Substitutions in a minibinder against a DUF6883 domain

The target is a DUF6883 domain-containing protein from Methylobacterium.

Target sequence: MRTSSDPQGAASDLAVDPTKITAYLLNVDHPEGGAKARFFIARGFDPGVVAIFIAAVRQHAVALHFVRDVSNEYGVKRVYEGPLACPDGTVPHVRSVWHTTPGSSMRMLVTAYPIGDPARGGTV

Starting binder sequence: GIDFAALSKEQREEVIDEMEDYKDEELEEIDKIFGDKDKKLAQILKDYVQFDFDYILDEFLEAEGGLSYELEEEARRRFREARKARRAAQ

Computed backbone of the complex, before any changes:
Amino acid sequence: MRTSSDPQGAASDLAVDPTKITAYLLNVDHPEGGAKARFFIARGFDPGVVAIFIAAVRQHAVALHFVRDVSNEYGVKRVYEGPLACPDGTVPHVRSVWHTTPGSSMRMLVTAYPIGDPARGGTV
Amino acid sequence: GIDFAALSKEQREEVIDEMEDYKDEELEEIDKIFGDKDKKLAQILKDYVQFDFDYILDEFLEAEGGLSYELEEEARRRFREARKARRAAQ
């Protein structure tokens, strides 16, 4: 078994488990994620077309939106905050959270949800 | 925001418990005022109350030792169960 190795500098490959989307972030019946799902569906995301949501969160996870990394024995948690481009044409202020296990170059989506918009002068 | 890392473990637990009590009171008040009159508005308002608390809870859990992808939902579940048990004892 031989796969081509990804170089250490092949950078933060962003990955989204489609089950995270269908079972959690676009699932209105999820006990922890239902509010998030209602928000995203109201913005035009369709649970039956997860690729559109995946593209939106990948576009959100860019350097301009970077807030912080938190490292521990489980890996690196990365936080992005900024406008998320939604199918209904709105751009709500959203936090997306991503995680990389030690030794992995892949950054996996953990969650996303709307937050206060600091550009309006409000405190977060 | 609250700097949970600057607090002791006991102080962090006290602060997050108080904030969840406030959240629960806000959710109940929204249902009382709007629940029969405008269910869609009530749900929108409750969802934003939940987002405000989720933001704070994530920072509390971060201060408790960080989260792996596999532990985030479990940590939220344990937090919710511990609070429910505490309320049942009051």

The structures and binding effects described here may be plausible, but all are computed rather than measured.

Step 1. Q: How does G65P+E72M in the binder compare with the starting design? A: It is predicted to bind worse. Proline loses the backbone hydrogen bond from loop residue G65 to target N72, though binder L67 picks one up. M72 gives up a faint contact with target V110 and T111. The rigid proline may suit the loop poorly.

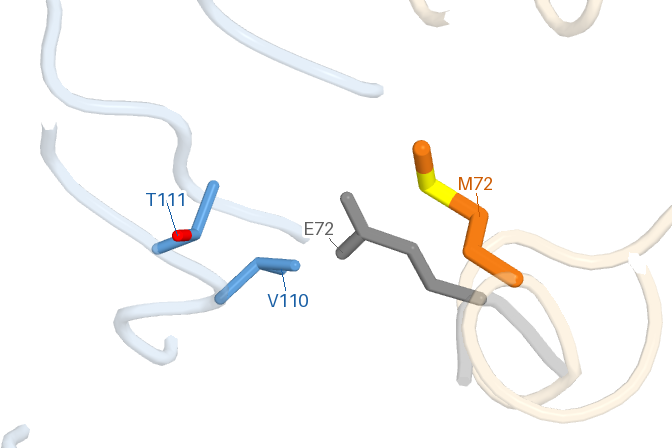
E72M near target V110 and T111, with the old side chain gray, the new one orange and target residues blue. Only one of the repeated predictions is pictured each time, with dashes for its possible hydrogen bonds; the text goes by what most predictions agree on, which may be fewer bonds.

Step 2. Q: What does D47P+D54E do to the starting design? A: Predicted affinity falls sharply, and no reliable binding pose emerges. D47 had rested against target A35 and formed a salt bridge with R38, while D54 only grazed target K36 and Y113. Proline removes a charge and probably disrupts helix 2, though its effect is not isolated.

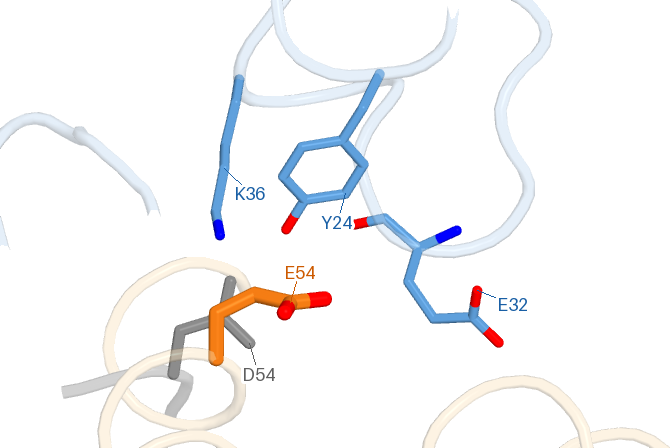
D54E with target Y24, E32 and K36.

Step 3. Q: How does the starting design fare with Y55W+E73N? A: It is predicted to bind worse. Y55 lay against target R95, I115 and V124, but tryptophan keeps only I115, perhaps because its larger ring fits poorly. Position 73 remains marginal, and binder G65 loses its hydrogen bond to target N72.

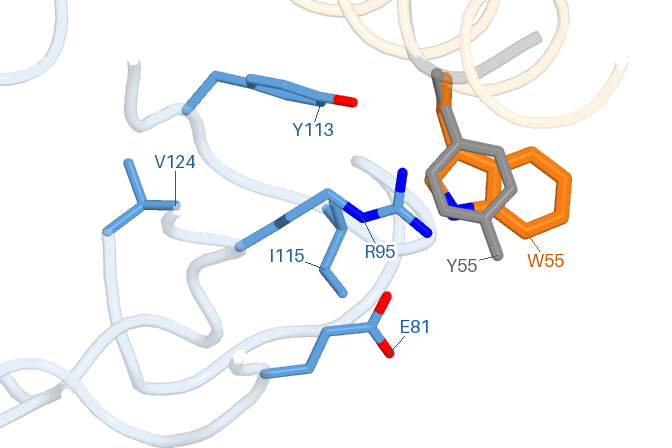
Y55W with target E81, R95, Y113, I115 and V124.

Step 4. Q: What follows from G66F+E73M in the starting design? A: Predicted affinity rises, and this becomes the current lead. F66, in the loop, makes no lasting contact, and M73, in helix 3, only brushes target Y24 and E32. The gains lie elsewhere: binder Q50 meets target A35, and binder L67 meets target V70 and S71. The loop may be better positioned, but neither substitution can be credited alone.

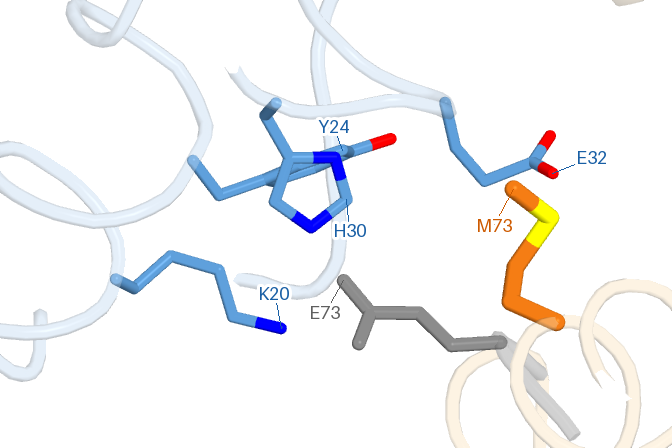
E73M with target K20, Y24, H30 and E32.

Step 5. Q: How does E59K+R76H affect the current lead? A: The variant is predicted to bind worse. E59, in helix 2, formed salt bridges with target R68 and R95, whereas lysine puts a positive charge beside R68. H76 also loses the arginine's salt bridge to target E32. A new bridge from binder E62 to target R95 apparently does not compensate.

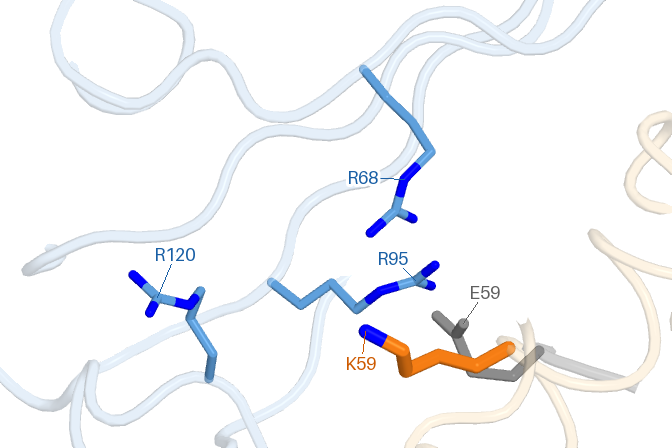
E59K with target R68, R95 and R120.

Step 6. Q: What happens with E59W? A: Predicted affinity falls. Tryptophan lies against target R68 but cannot replace the salt bridges to R68 and R95. This single substitution suggests that negative charge is worth more here than bulk.

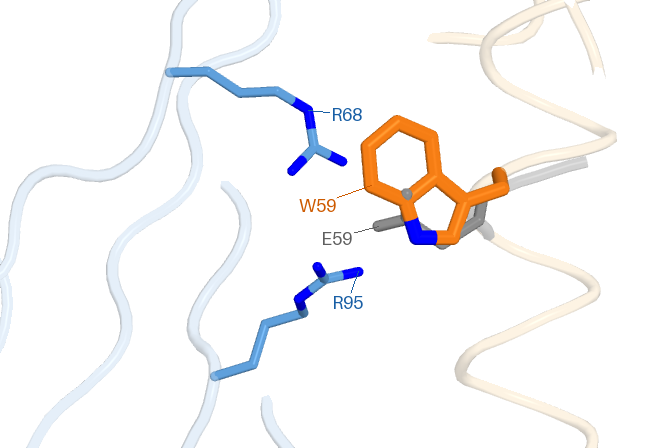
E59W with target R68 and R95.

Step 7. Q: What is the effect of E59K+E62D? A: The design is predicted to bind much worse. K59 again faces the like charge of target R68. The shorter D62 keeps target V70 and the salt bridge to K77 but no longer reaches R68. That arginine thus loses both acidic partners, a likely reason for the drop.

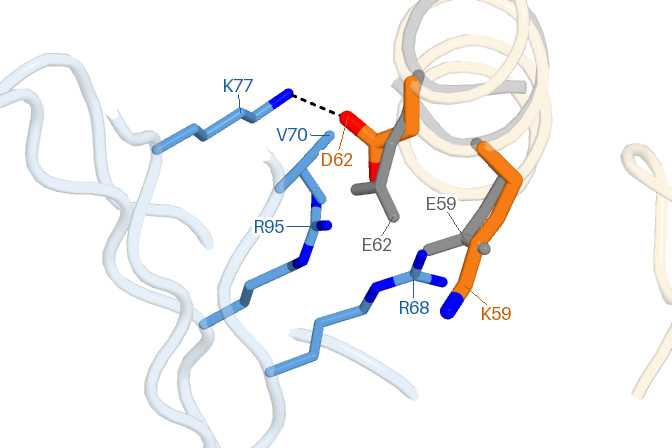
E59K+E62D with target R68, V70, K77 and R95.

Step 8. Q: How does D52E compare with the current lead? A: Predicted affinity is about the same, and the lead stays. Neither acid holds a persistent target contact from this helix 2 position in the comparison, so the extra length seems to matter little.

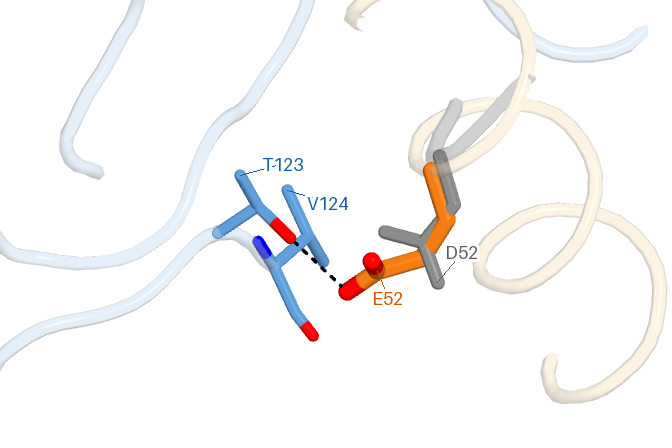
D52E with target T123 and V124.

Step 9. Q: What comes of G65Y+M73Q? A: Predicted affinity falls steeply. Tyrosine loses glycine's backbone hydrogen bond to target N72 and adds no stable contact, while Q73 only skims target Y24 and H30. As in step 1, the loop may need a backbone shape that glycine adopts more easily.

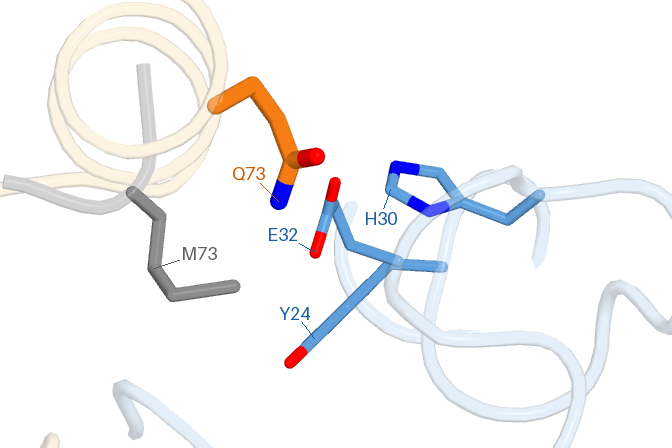
M73Q with target Y24, H30 and E32.

Step 10. Q: How does the current lead respond to F51R+E62A? A: It is predicted to bind far worse, with no trustworthy pose. F51 had nestled among target A35, K36, F39 and P114, and E62 had formed salt bridges with target R68 and K77. Putting a charge in a largely nonpolar patch while removing an acid probably weakens both ends of the helix 2 interface.

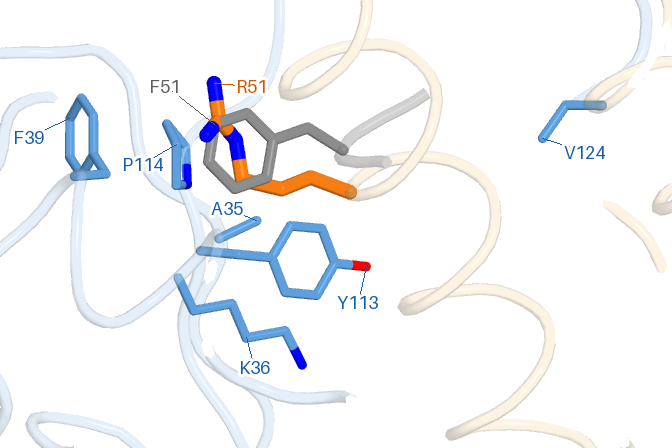
F51R with target A35, K36, F39, Y113, P114 and V124.

Step 11. Q: What does F51N do? A: Predicted affinity drops sharply. The small, polar asparagine keeps target A35 and P114 but loses K36 and F39, and binder D54 shifts from target Y113 to K36. The patch appears to need a large hydrophobic side chain.

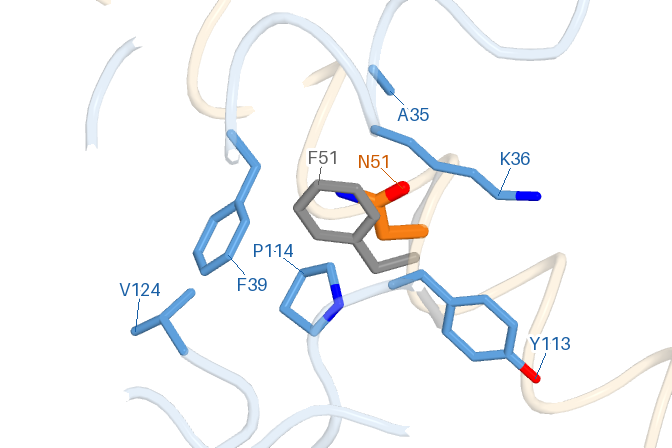
F51N with target A35, K36, F39, Y113, P114 and V124.

Step 12. Q: Where does F66S+E70D leave binding? A: The variant is predicted to bind much worse. Neither old residue had a firm target contact here. S66 merely grazes target N72 and D70 adds nothing, but binder L67 comes away from target V70, S71 and N72. Together with step 4, this suggests that F66 helps position its neighbor, although it is never changed alone.

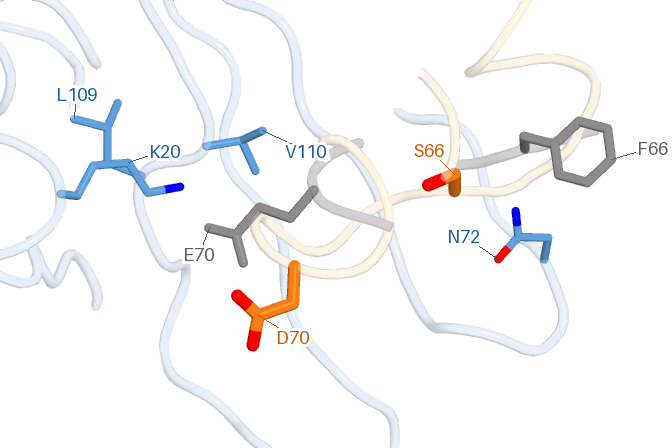
F66S+E70D with target K20, N72, L109 and V110.

Step 13. Q: What results from Q43I+F51H? A: Predicted affinity falls a long way. I43 rests against target R38 just as glutamine did. H51, like asparagine, keeps target A35 and P114 but loses K36 and F39, so a smaller, more polar ring seems insufficient. Binder D54 also leaves target Y113, and binder Y69 leaves target V110.

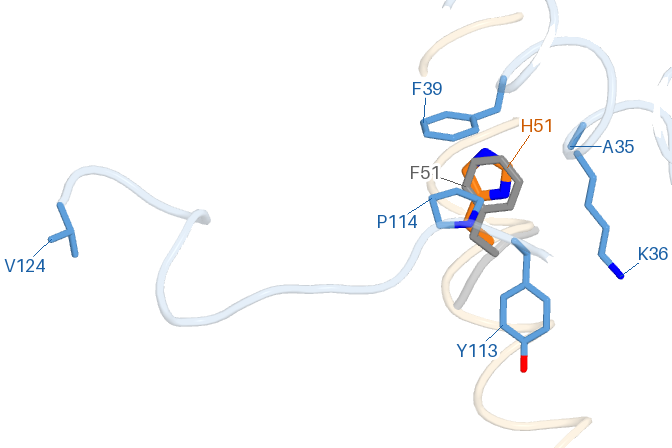
F51H with target A35, K36, F39, Y113, P114 and V124.

Step 14. Q: How does S68D fare? A: It is predicted to bind better and is carried forward as the current lead. This loop residue moves from target Y74 to target H99. An acid may suit the histidine and the generally basic surface nearby, though the modelled contact is packing rather than a salt bridge.

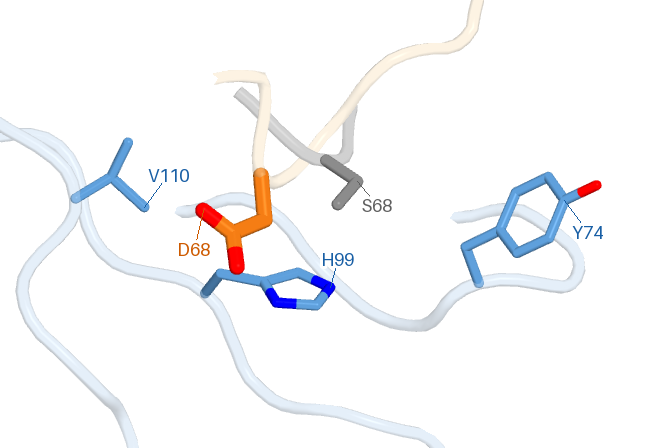
S68D with target Y74, H99 and V110.

Step 15. Q: What does L61F do to the current lead? A: Predicted affinity falls. Neither side chain at this helix 2 position holds a target contact, and binder Y69 even gains one with target K20. The contacts do not explain the result.

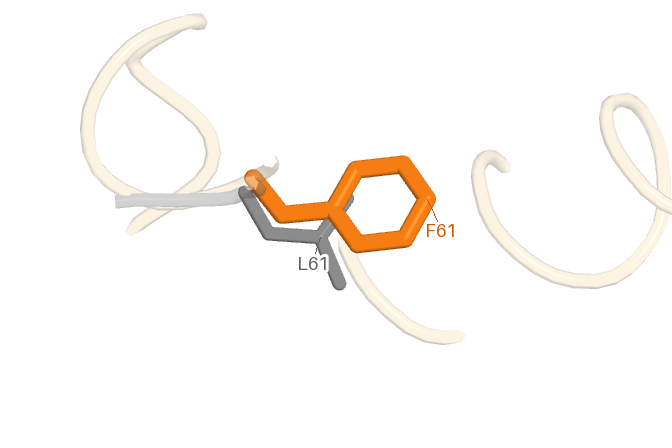
L61F, with no target residue near enough to be drawn.

Step 16. Q: What happens with F51Y+E62F? A: The design is predicted to bind worse, and its pose shifts. Y51 hydrogen-bonds to the backbone of target A35 and gains Y113 but loses F39. F62 spreads over target V70, S71, N72, G75, V76, K77 and H99, giving up the salt bridges to R68 and K77. Binder D58 loses its bridges to target K77 and R95 too. The added packing apparently cannot repay the lost charge pairs.

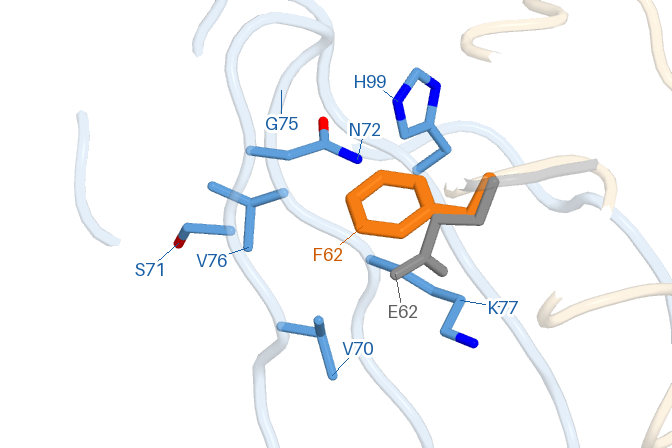
E62F with target V70, S71, N72, G75, V76, K77 and H99, with the old binder laid onto the new pose.

Step 17. Q: What is the effect of D36K in the binder? A: Predicted affinity is essentially unchanged, and the substitution is not kept. This helix 1 position engages the target with neither charge, which probably explains the tolerance.

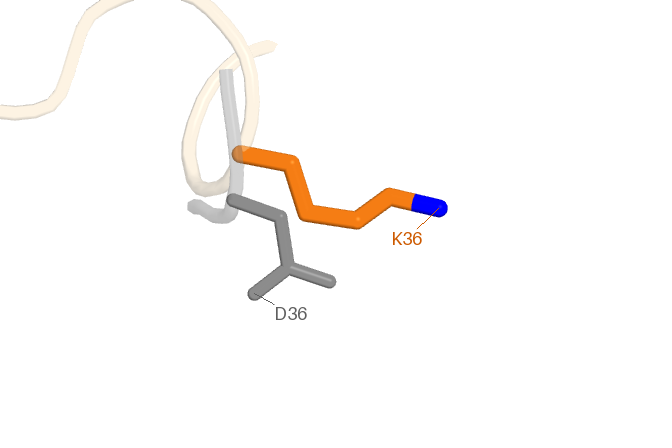
D36K, with no target residue within drawing range.

Step 18. Q: How does L67M compare with the current lead? A: It is predicted to bind about equally well, and leucine stays. Methionine keeps target K77 and H99 but loses N72, G75 and V76, and binder D68 leaves target H99. New packing from binder D58 to target Y113 and a hydrogen bond from binder Y69 to target K77 may offset these losses.

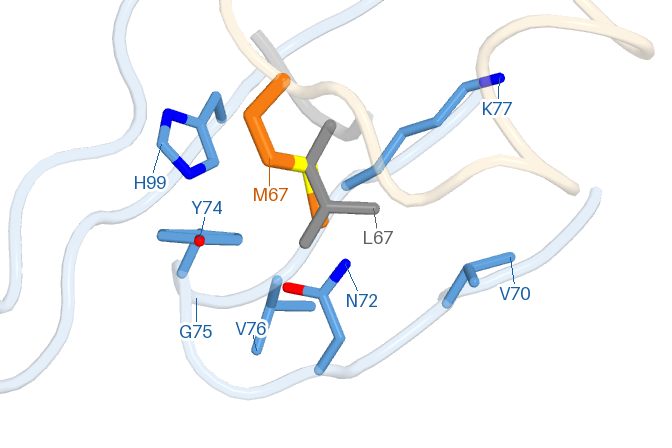
L67M with target V70, N72, Y74, G75, V76, K77 and H99.

The best design overall is the lead from step 14, carrying G66F+S68D+E73M. It is predicted to bind far better than the start, and its interface is modelled with confidence.

Final binder sequence: GIDFAALSKEQREEVIDEMEDYKDEELEEIDKIFGDKDKKLAQILKDYVQFDFDYILDEFLEAEGFLDYELEMEARRRFREARKARRAAQ

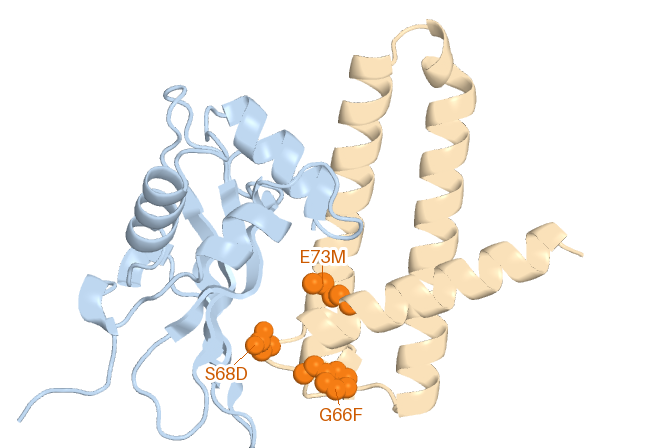
The whole final complex, with the target pale blue, the binder pale orange and side chains that differ from the start as orange spheres.

The predictions favor a binder whose helix 2 combines aromatic packing with acidic side chains. Phenylalanine at binder position 51 covers target A35, K36, F39 and P114, and tyrosine at 55 lies against target R95, Y113 and I115. Binder D58, E59 and E62 pair with the basic cluster of target R68, K77 and R95, while binder D47 pairs with target R38.

In the following loop, the predictions favor glycine at 65 for the backbone bond to target N72, leucine or methionine at 67 against target K77 and H99, and aspartate at 68 beside H99. F66 and M73 are favored as a pair, probably acting indirectly. From helix 3, binder E70 and R77 add salt bridges to target K20 and E32, respectively.

The predictions argue against smaller or charged residues at 51, loss of the acid at 59 and phenylalanine at 61. On the weaker evidence of paired substitutions, they also disfavor proline at 47, tryptophan at 55, and replacing E62 or G65.